A nanobody against a viral nonstructural protein

The binder covers a patch of beta strands on the target, a nonstructural protein, together with the loops around them and the edge of a helix. This surface mixes hydrophobic and aromatic side chains with acidic, basic and other polar groups. All structures and binding effects described here are model predictions, and experiments might show something different.

The target sequence is: MSLELKVGQVWRAKRPAAAGSFLCPMINDRQIIWIDSFGSEIQYDSPSVAPGRKYPKVTREAFEKWAGREVKSELPPGGEWARWNDQDRSQNK

The starting nanobody, 114 residues long, is: DVQLQESGGGLVQAGGSLRLSCAASGSISSLGKMGWWRQAPGKEREFVARIYFNGFTFLADSVKGRFTISIDSAENTLALQMNRLKPEDTAVYYCFAGGFGGYWGQGTQVTVSS

Here is the predicted structure of the unmutated complex.
């Protein structure tokens, strides 16, 4: 099933993981920052993108295989990435 | 190596406007994104806005519709236009480039009085 992908959406993986700083780990969500004119390539930002590194570009197919659900409305009110917290891990026990 | 210098902060009454500037000492296009965070006394830093060099912008919901972020490549500066300011916008505003492991300015104080 093809997803309706648009620039600005924030997607969470089917299997979320921690990313970013190990002092302040975040969920490995991806925000779409660019889609090519044919819709075949997706470029995104993520807590896993280090300074000075190019933003990842992946095929639409690879992105859709990874993407679980859109989560932009669930981000903190300040609009930063969702935090990976110990209570979420503890709730899985 | 990039050095960032914020300016334009100050005291303003609620409903007023301020424009913050952030001057960069190196090439900012290689960093991929720039933005603003803020920190009020006793609170953690809060994301405000970021802009990517492809033109995409993202603003926190609390400032959407009131703040505008832009880059002037010719001046090598980042700007934050803040309109309809509220007392809850009171904070030290920090310019950043390149994300968590990137570069940060020293901050400029914005105080919004009622």
């Amino acid at each position: 099933m093809s997803l309706e992908l648009k620039v600005g959406q924030v997607w969470r993986a089917k299997r979320p993981a921690a990313a970013g700083s190990f002092l302040c780990p975040m969920i490995n969500d991806r925000q779409i920052i660019w889609i090519d004119s044919f819709g075949s390539e997706i470029q995104y930002d993520s807590p896993s993108v280090a300074p000075g590194r190019k933003y990842p570009k992946v095929t639409r197919e690879a992105f859709e295989k990874w993407a679980g659900r859109e989560v932009k409305s669930e981000l903190p009110p300040g609009g930063e990435w969702a935090r990976w917290n110990d209570q979420d891990r503890s709730q899985n026990k | 190596d990039v050095q960032l210098q914020e300016s334009g902060g100050g005291l303003v009454q609620a409903g007023g406007s301020l424009r913050l500037s952030c001057a960069a000492s190196g090439s900012i296009s290689s960093l991929g994104k720039m933005g603003w965070w803020r920190q009020a006394p006793g609170k953690e830093r809060e994301f405000v806005a970021r802009i990517y060099f492809n033109g995409f912008t993202f603003l926190a919901d609390s400032v959407k519709g009131r703040f505008t972020i832009s880059i002037d490549s010719a001046e090598n500066t980042l700007a934050l236009q803040m309109n309809r300011l509220k007392p809850e916008d009171t904070a030290v505003y920090y310019c950043f480039a390149g994300g968590f492991g990137g570069y940060w300015g020293q901050g400029t104080q914005v105080t919004v009085s009622s």

Numbering runs sequentially along each chain and does not follow an antibody scheme. At the start, the binder's CDR2 lies across the target's strands around Gln31, Ile33 and Asp45, and Lys33 in its CDR1 pairs with that aspartate. Its framework meets the target loop running from Gly78 to Arg83. Each mutant is made from the current lead and compared with it.

The first mutant has lysine in place of Arg50, in CDR2, and is predicted to boost binding. The arginine forms a hydrogen bond with the target's Gln31. Lysine keeps that bond and also lies against the target's Glu80, forming a salt bridge. The binder's Lys33 now pairs with Glu80 too, and its Phe100 meets the target's Pro47. The smaller charged group may fit more easily beside this acidic residue. This mutant becomes the current lead.

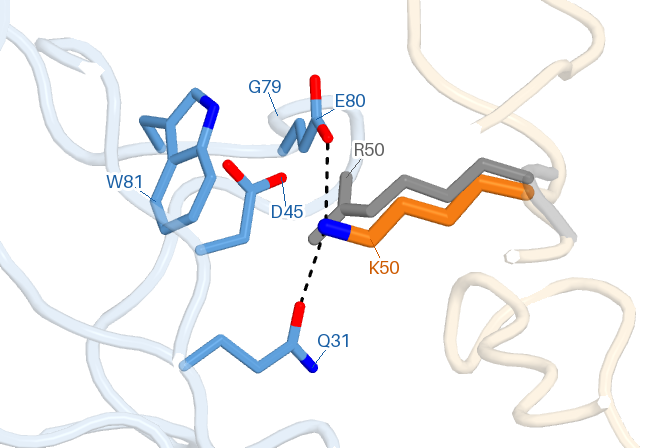
Lysine (orange) in place of Arg50 (gray), with the target's Gln31, Asp45, Glu80 and Trp81 in blue. Here and below, any dashes link polar atoms that lie close in one sampled model; the text follows the consensus of the predictions, so the two can differ.

Isoleucine in place of Leu31, arginine in place of Asn54 and alanine in place of Gly98 together give a predicted boost in binding. In CDR1, position 31 goes from grazing the target's Gly52 and Tyr55 to having no lasting contact. In CDR2, Arg54 gives up a hydrogen bond to the backbone of the target's Ile33, instead resting on Trp34 and bonding to Gln43, though near the like charge of Lys57. In CDR3, Ala98 puts a methyl group against the target's Pro51, where glycine makes no steady contact. No single change can be credited, and all three carry forward.

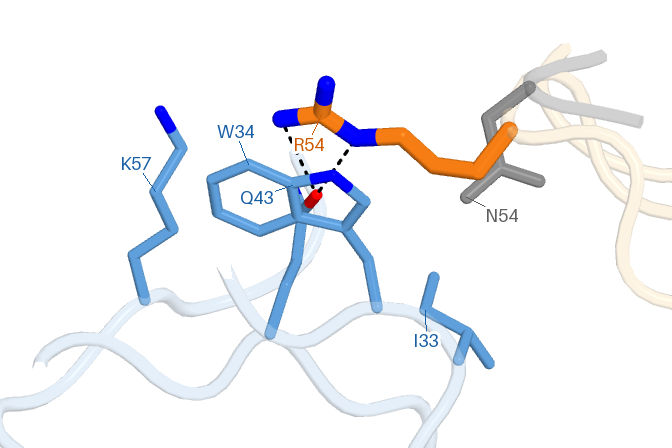
Arginine in place of Asn54, with the target's Ile33, Trp34, Gln43 and Lys57.

The next mutant puts asparagine back in place of Arg54 and tryptophan in place of Gly99, and the model predicts that this boosts binding. Asn54 recovers its hydrogen bond to the backbone of the target's Ile33, and the possible repulsion from the target's Lys57 is gone. Despite its size, Trp99 in CDR3 only brushes the target's Gly52. Elsewhere, the binder's Phe58 settles against the target's Gln31, and its Phe96 against Pro51. Either change could be responsible, and both enter the current lead.

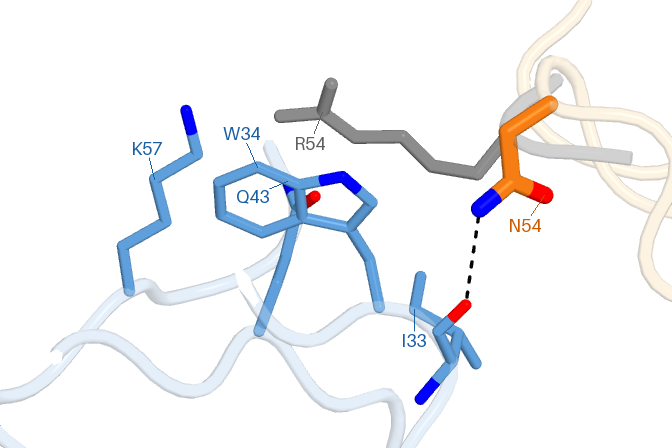
Asparagine in place of Arg54, with the target's Ile33, Trp34, Gln43 and Lys57.

With tyrosine in place of Phe56, glycine in place of Ala98 and methionine in place of Trp99, predicted binding is greatly diminished. Phe56 in CDR2 nestles among the target's Val7, Gly8, Gln31 and Ile33, whereas tyrosine retains only Val7. Gly98 loses most of its hold on the target's Pro51, while Met99 reaches Pro47. The binder's Phe58 also leaves the target's Leu75, and its Lys64 nears the target's Lys72. Lost packing is a plausible cause, though the changes cannot be separated. The current lead stands.

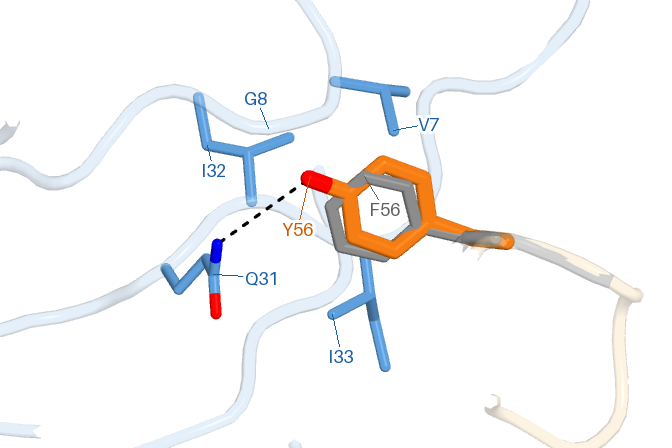
Tyrosine in place of Phe56, with the target's Val7, Gly8, Gln31 and Ile33.

Leucine in place of Tyr52, tryptophan in place of Phe58 and valine in place of Phe100 are predicted to diminish binding sharply. In CDR2, Leu52 touches the target's Ile33, Asp45 and Tyr55 as tyrosine does, but has no hydroxyl to bond with Asp45. Trp58 keeps the target's Gln31 and Lys72 while trading Leu75 for Gly8. Position 100 in CDR3 stays peripheral. The binder's Trp37 and Phe96 lose the target's Glu80 and Pro51, respectively. New links from the binder's Gly32 backbone to the target's Tyr55, and from its Lys50 to Asp45, apparently do not compensate. The mutant is dropped.

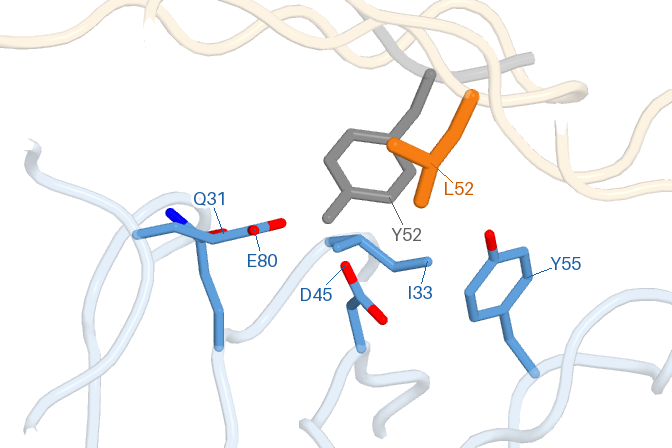
Leucine in place of Tyr52, with the target's Ile33, Asp45 and Tyr55.

Another mutant carries leucine in place of Phe53, tyrosine in place of Phe56 and threonine in place of Trp99, and its predicted binding is much diminished. Leu53 in CDR2 loses the phenylalanine's contact with the target's Tyr55. Tyr56 holds the target's Val7, Gly8 and Ile33 but not Gln31, and Thr99 forms a backbone hydrogen bond with the target's Gly52. The binder's Phe58 again leaves Leu75, and its Phe96 leaves Pro51. The added hydroxyl at position 56 may unsettle the neighbouring ring, but it is not tested alone. None of these changes is kept.

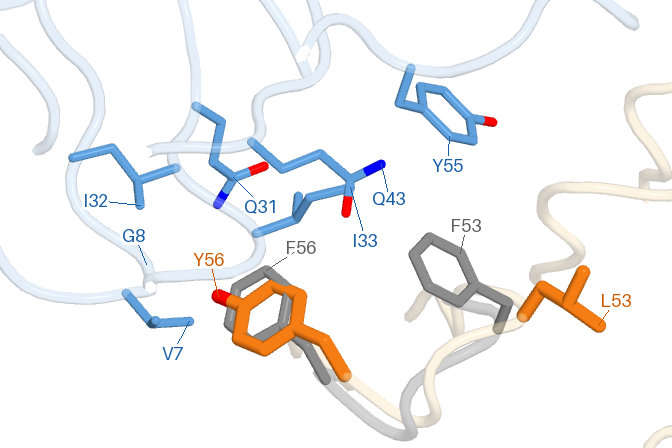
Tyrosine in place of Phe56 and leucine in place of Phe53, with the target's Val7, Gly8, Gln31, Ile33 and Tyr55.

Aspartate in place of Phe58, with serine in place of Gly101, leaves predicted binding essentially unchanged. The phenylalanine rests on the target's Gln31, Lys72 and Leu75. Aspartate instead makes a hydrogen bond with Gln31 and a salt bridge with Lys72, so polar bonds seem able to stand in for ring packing here. Ser101 in CDR3 stays at the fringe, and the binder's Phe96 loses the target's Pro51. With no gain, the current lead remains.

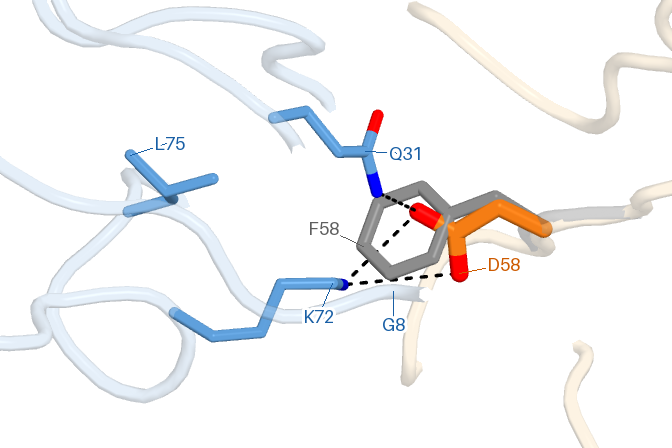
Aspartate in place of Phe58, with the target's Gln31, Lys72 and Leu75.

Threonine in place of Tyr52, tryptophan in place of Phe53 and alanine in place of Phe56 are expected to diminish binding severely. The model cannot place this mutant reliably, so its contacts are unknown. In the current lead, these CDR2 rings cover the target from Val7 across Ile33 to Tyr55. Shrinking two and enlarging the third probably spoils that fit, and the mutant is set aside.

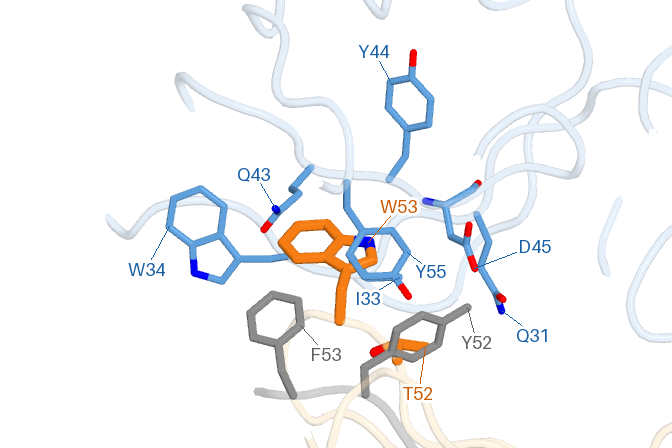
Tryptophan in place of Phe53 and threonine in place of Tyr52, laid onto the current lead's pose, with the target's Ile33, Asp45 and Tyr55.

Pairing tyrosine in place of Phe56 with valine in place of Ala98 also strongly diminishes computed binding. Val98 still meets the target's Pro51, but Tyr56 keeps only Val7 and Ile33. The binder's Phe58 and Phe96 lose the target's Leu75 and Pro51, although its Trp99 gains a backbone bond to Gly52. All three Tyr56 mutants lose that position's packing on the target's Gln31, which suggests, without isolating the cause, that a hydroxyl fits poorly there. The current lead is retained.

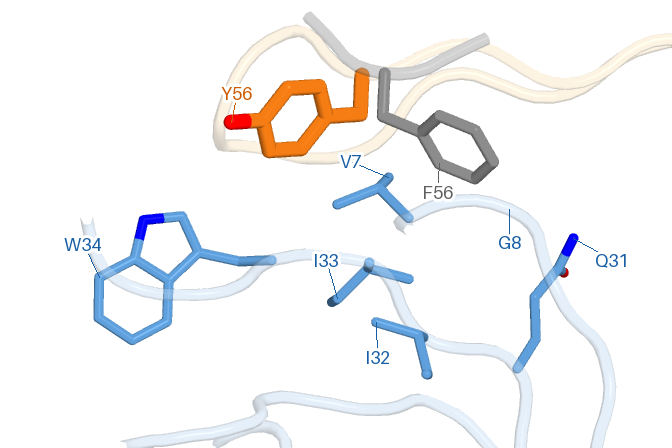
Tyrosine in place of Phe56, with the target's Val7, Gly8, Gln31 and Ile33.

Serine in place of Tyr52, as the only change, is predicted to diminish binding greatly. No dependable pose emerges. Serine has a hydroxyl, but is probably too short to reach the target's Asp45 or fill the space between Ile33 and Tyr55. This mutant shows directly that the model depends on the tyrosine, which stays.

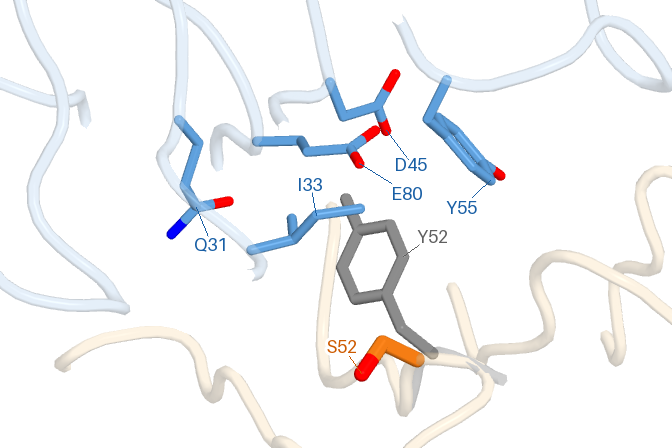
Serine in place of Tyr52, laid onto the current lead's pose, with the target's Ile33, Asp45 and Tyr55.

In CDR1, serine in place of Ile28 and isoleucine in place of Lys33 bring a steep predicted drop in binding. The complex again has no trustworthy arrangement. Ile28 has no lasting target contact in the current lead, whereas Lys33 forms salt bridges with the target's Asp45 and Glu80. Removing the charge between two acids is the likelier cause, and neither change is kept.

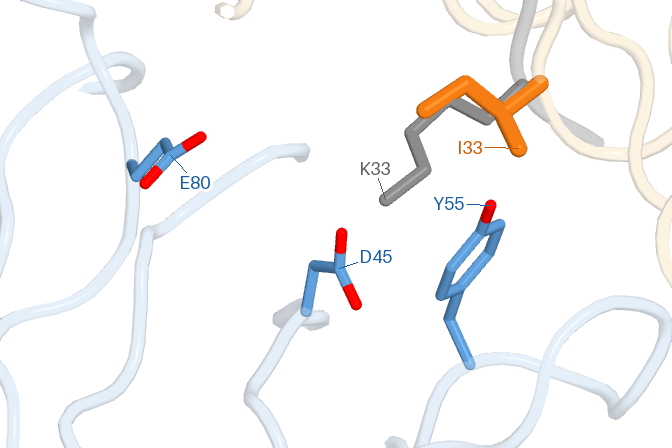
Isoleucine in place of Lys33, with the target's Asp45, Tyr55 and Glu80.

Histidine in place of Phe53 and lysine in place of Phe58 are modelled to diminish binding heavily. His53 still rests on the target's Tyr55, but Lys58 only skims Val10, Gln31 and Leu75. A positive charge near the target's Lys72 may be unwelcome, which would fit the tolerance for aspartate at this position. The mutant goes no further.

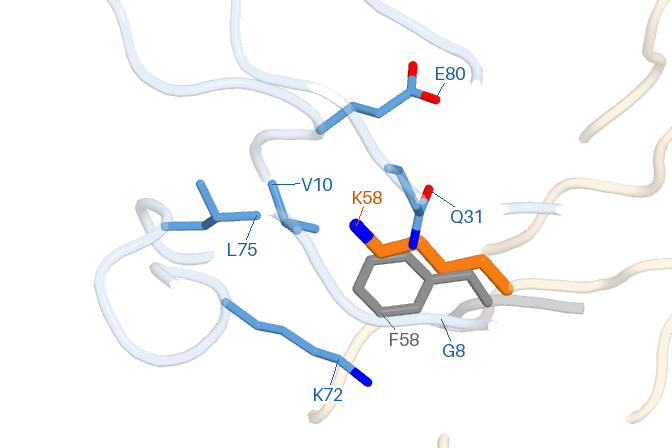
Lysine in place of Phe58, with the target's Val10, Gln31, Lys72 and Leu75.

A mutant with arginine in place of Lys50 and asparagine in place of Ala98 is predicted to diminish binding by a wide margin. Arg50 keeps the lysine's interactions with the target's Gln31 and Glu80, and Asn98 still touches Pro51. Only the binder's Phe96 loses its contact with that proline, which hardly explains so large a fall. The current lead holds.

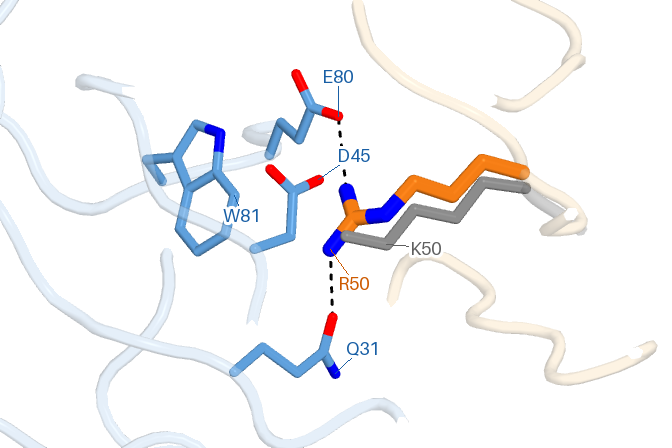
Arginine in place of Lys50, with the target's Gln31, Asp45, Glu80 and Trp81.

Combining isoleucine in place of Lys33 with leucine in place of Tyr52 greatly diminishes predicted binding. The model finds no reliable placement. Both original side chains bond to the target's Asp45, and neither hydrophobic replacement can, so that acid would probably be left without these polar partners. Both changes are discarded.

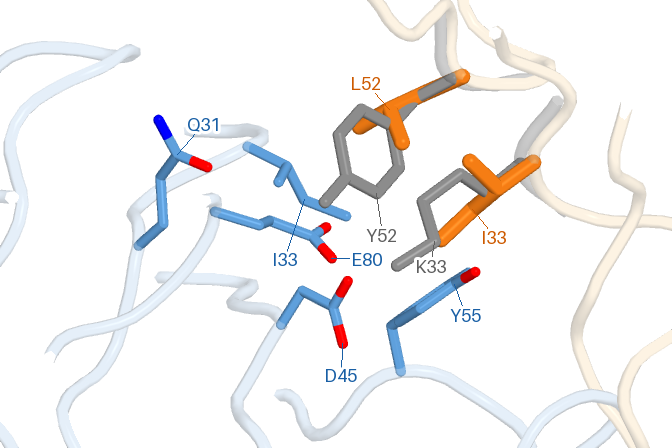
Leucine in place of Tyr52 and isoleucine in place of Lys33, laid onto the current lead's pose, with the target's Asp45, Tyr55 and Glu80.

On its own, arginine in place of Lys50 is predicted to diminish binding sharply. The interactions with the target's Gln31 and Glu80 persist, so the contacts do not explain the loss, though the bulkier guanidinium group may fit less well. This change could account for the fall seen alongside Asn98, leaving that asparagine's effect unknown. Lysine stays.

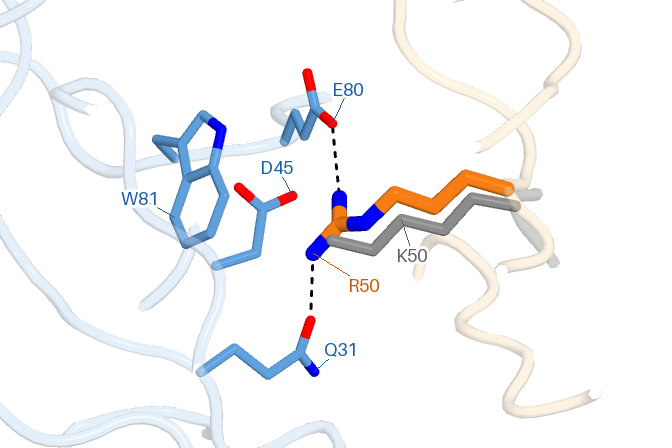
Arginine in place of Lys50, with the target's Gln31, Asp45, Glu80 and Trp81.

Serine in place of Phe53 makes little difference to predicted binding. Contact with the target's Tyr55 disappears, while the binder's framework residues Asp61 and Ser62 gain hydrogen bonds to the backbone of the target's Pro77. The ring appears dispensable, or its loss is offset, which hints that the earlier mutants altered at position 53 suffer mainly from their other changes. The current lead is unchanged.

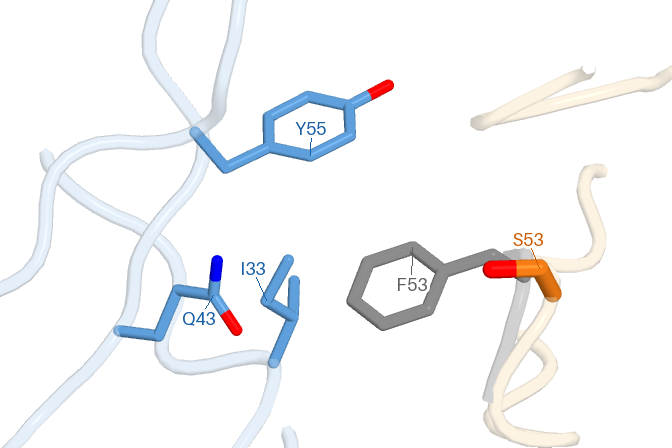
Serine in place of Phe53, with the target's Ile33, Gln43 and Tyr55.

The best design is the third mutant, which differs from the start by Ile31, Lys50, Ala98 and Trp99. It is predicted to bind far better than the starting nanobody, with a confidently modelled interface.

Its sequence is: DVQLQESGGGLVQAGGSLRLSCAASGSISSIGKMGWWRQAPGKEREFVAKIYFNGFTFLADSVKGRFTISIDSAENTLALQMNRLKPEDTAVYYCFAAWFGGYWGQGTQVTVSS

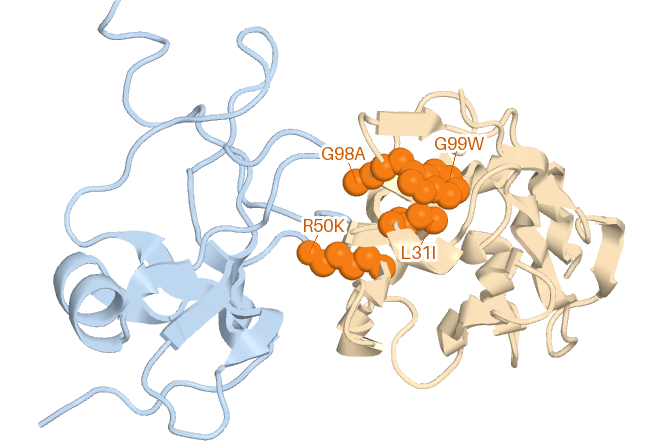
The whole final complex, with the target in pale blue, the binder in pale orange and the side chains that differ from the start as orange spheres.

The predictions favor a binder that answers the target's Asp45 and Glu80 with lysines at positions 33 and 50, and with a tyrosine at 52 that offers both a ring and a hydrogen bond. Lys50 and Tyr52 are supported by single changes, and Lys33 only by combined ones. The model also favors phenylalanine at 56 against the target's Val7, Gly8, Gln31 and Ile33, and appears to favor asparagine at 54 for the Ile33 backbone and alanine at 98 against Pro51. The binder's framework residues Trp37, Glu44, Glu46 and Phe47 hold the target's Gly78 to Arg83 loop, but are never varied. Position 58 accepts phenylalanine or aspartate beside the target's Lys72, and position 53 tolerates serine. The predictions argue against arginine at 50 and serine at 52 and, less directly, against other replacements for Tyr52, a hydrophobic residue at 33, tyrosine at 56 and lysine at 58.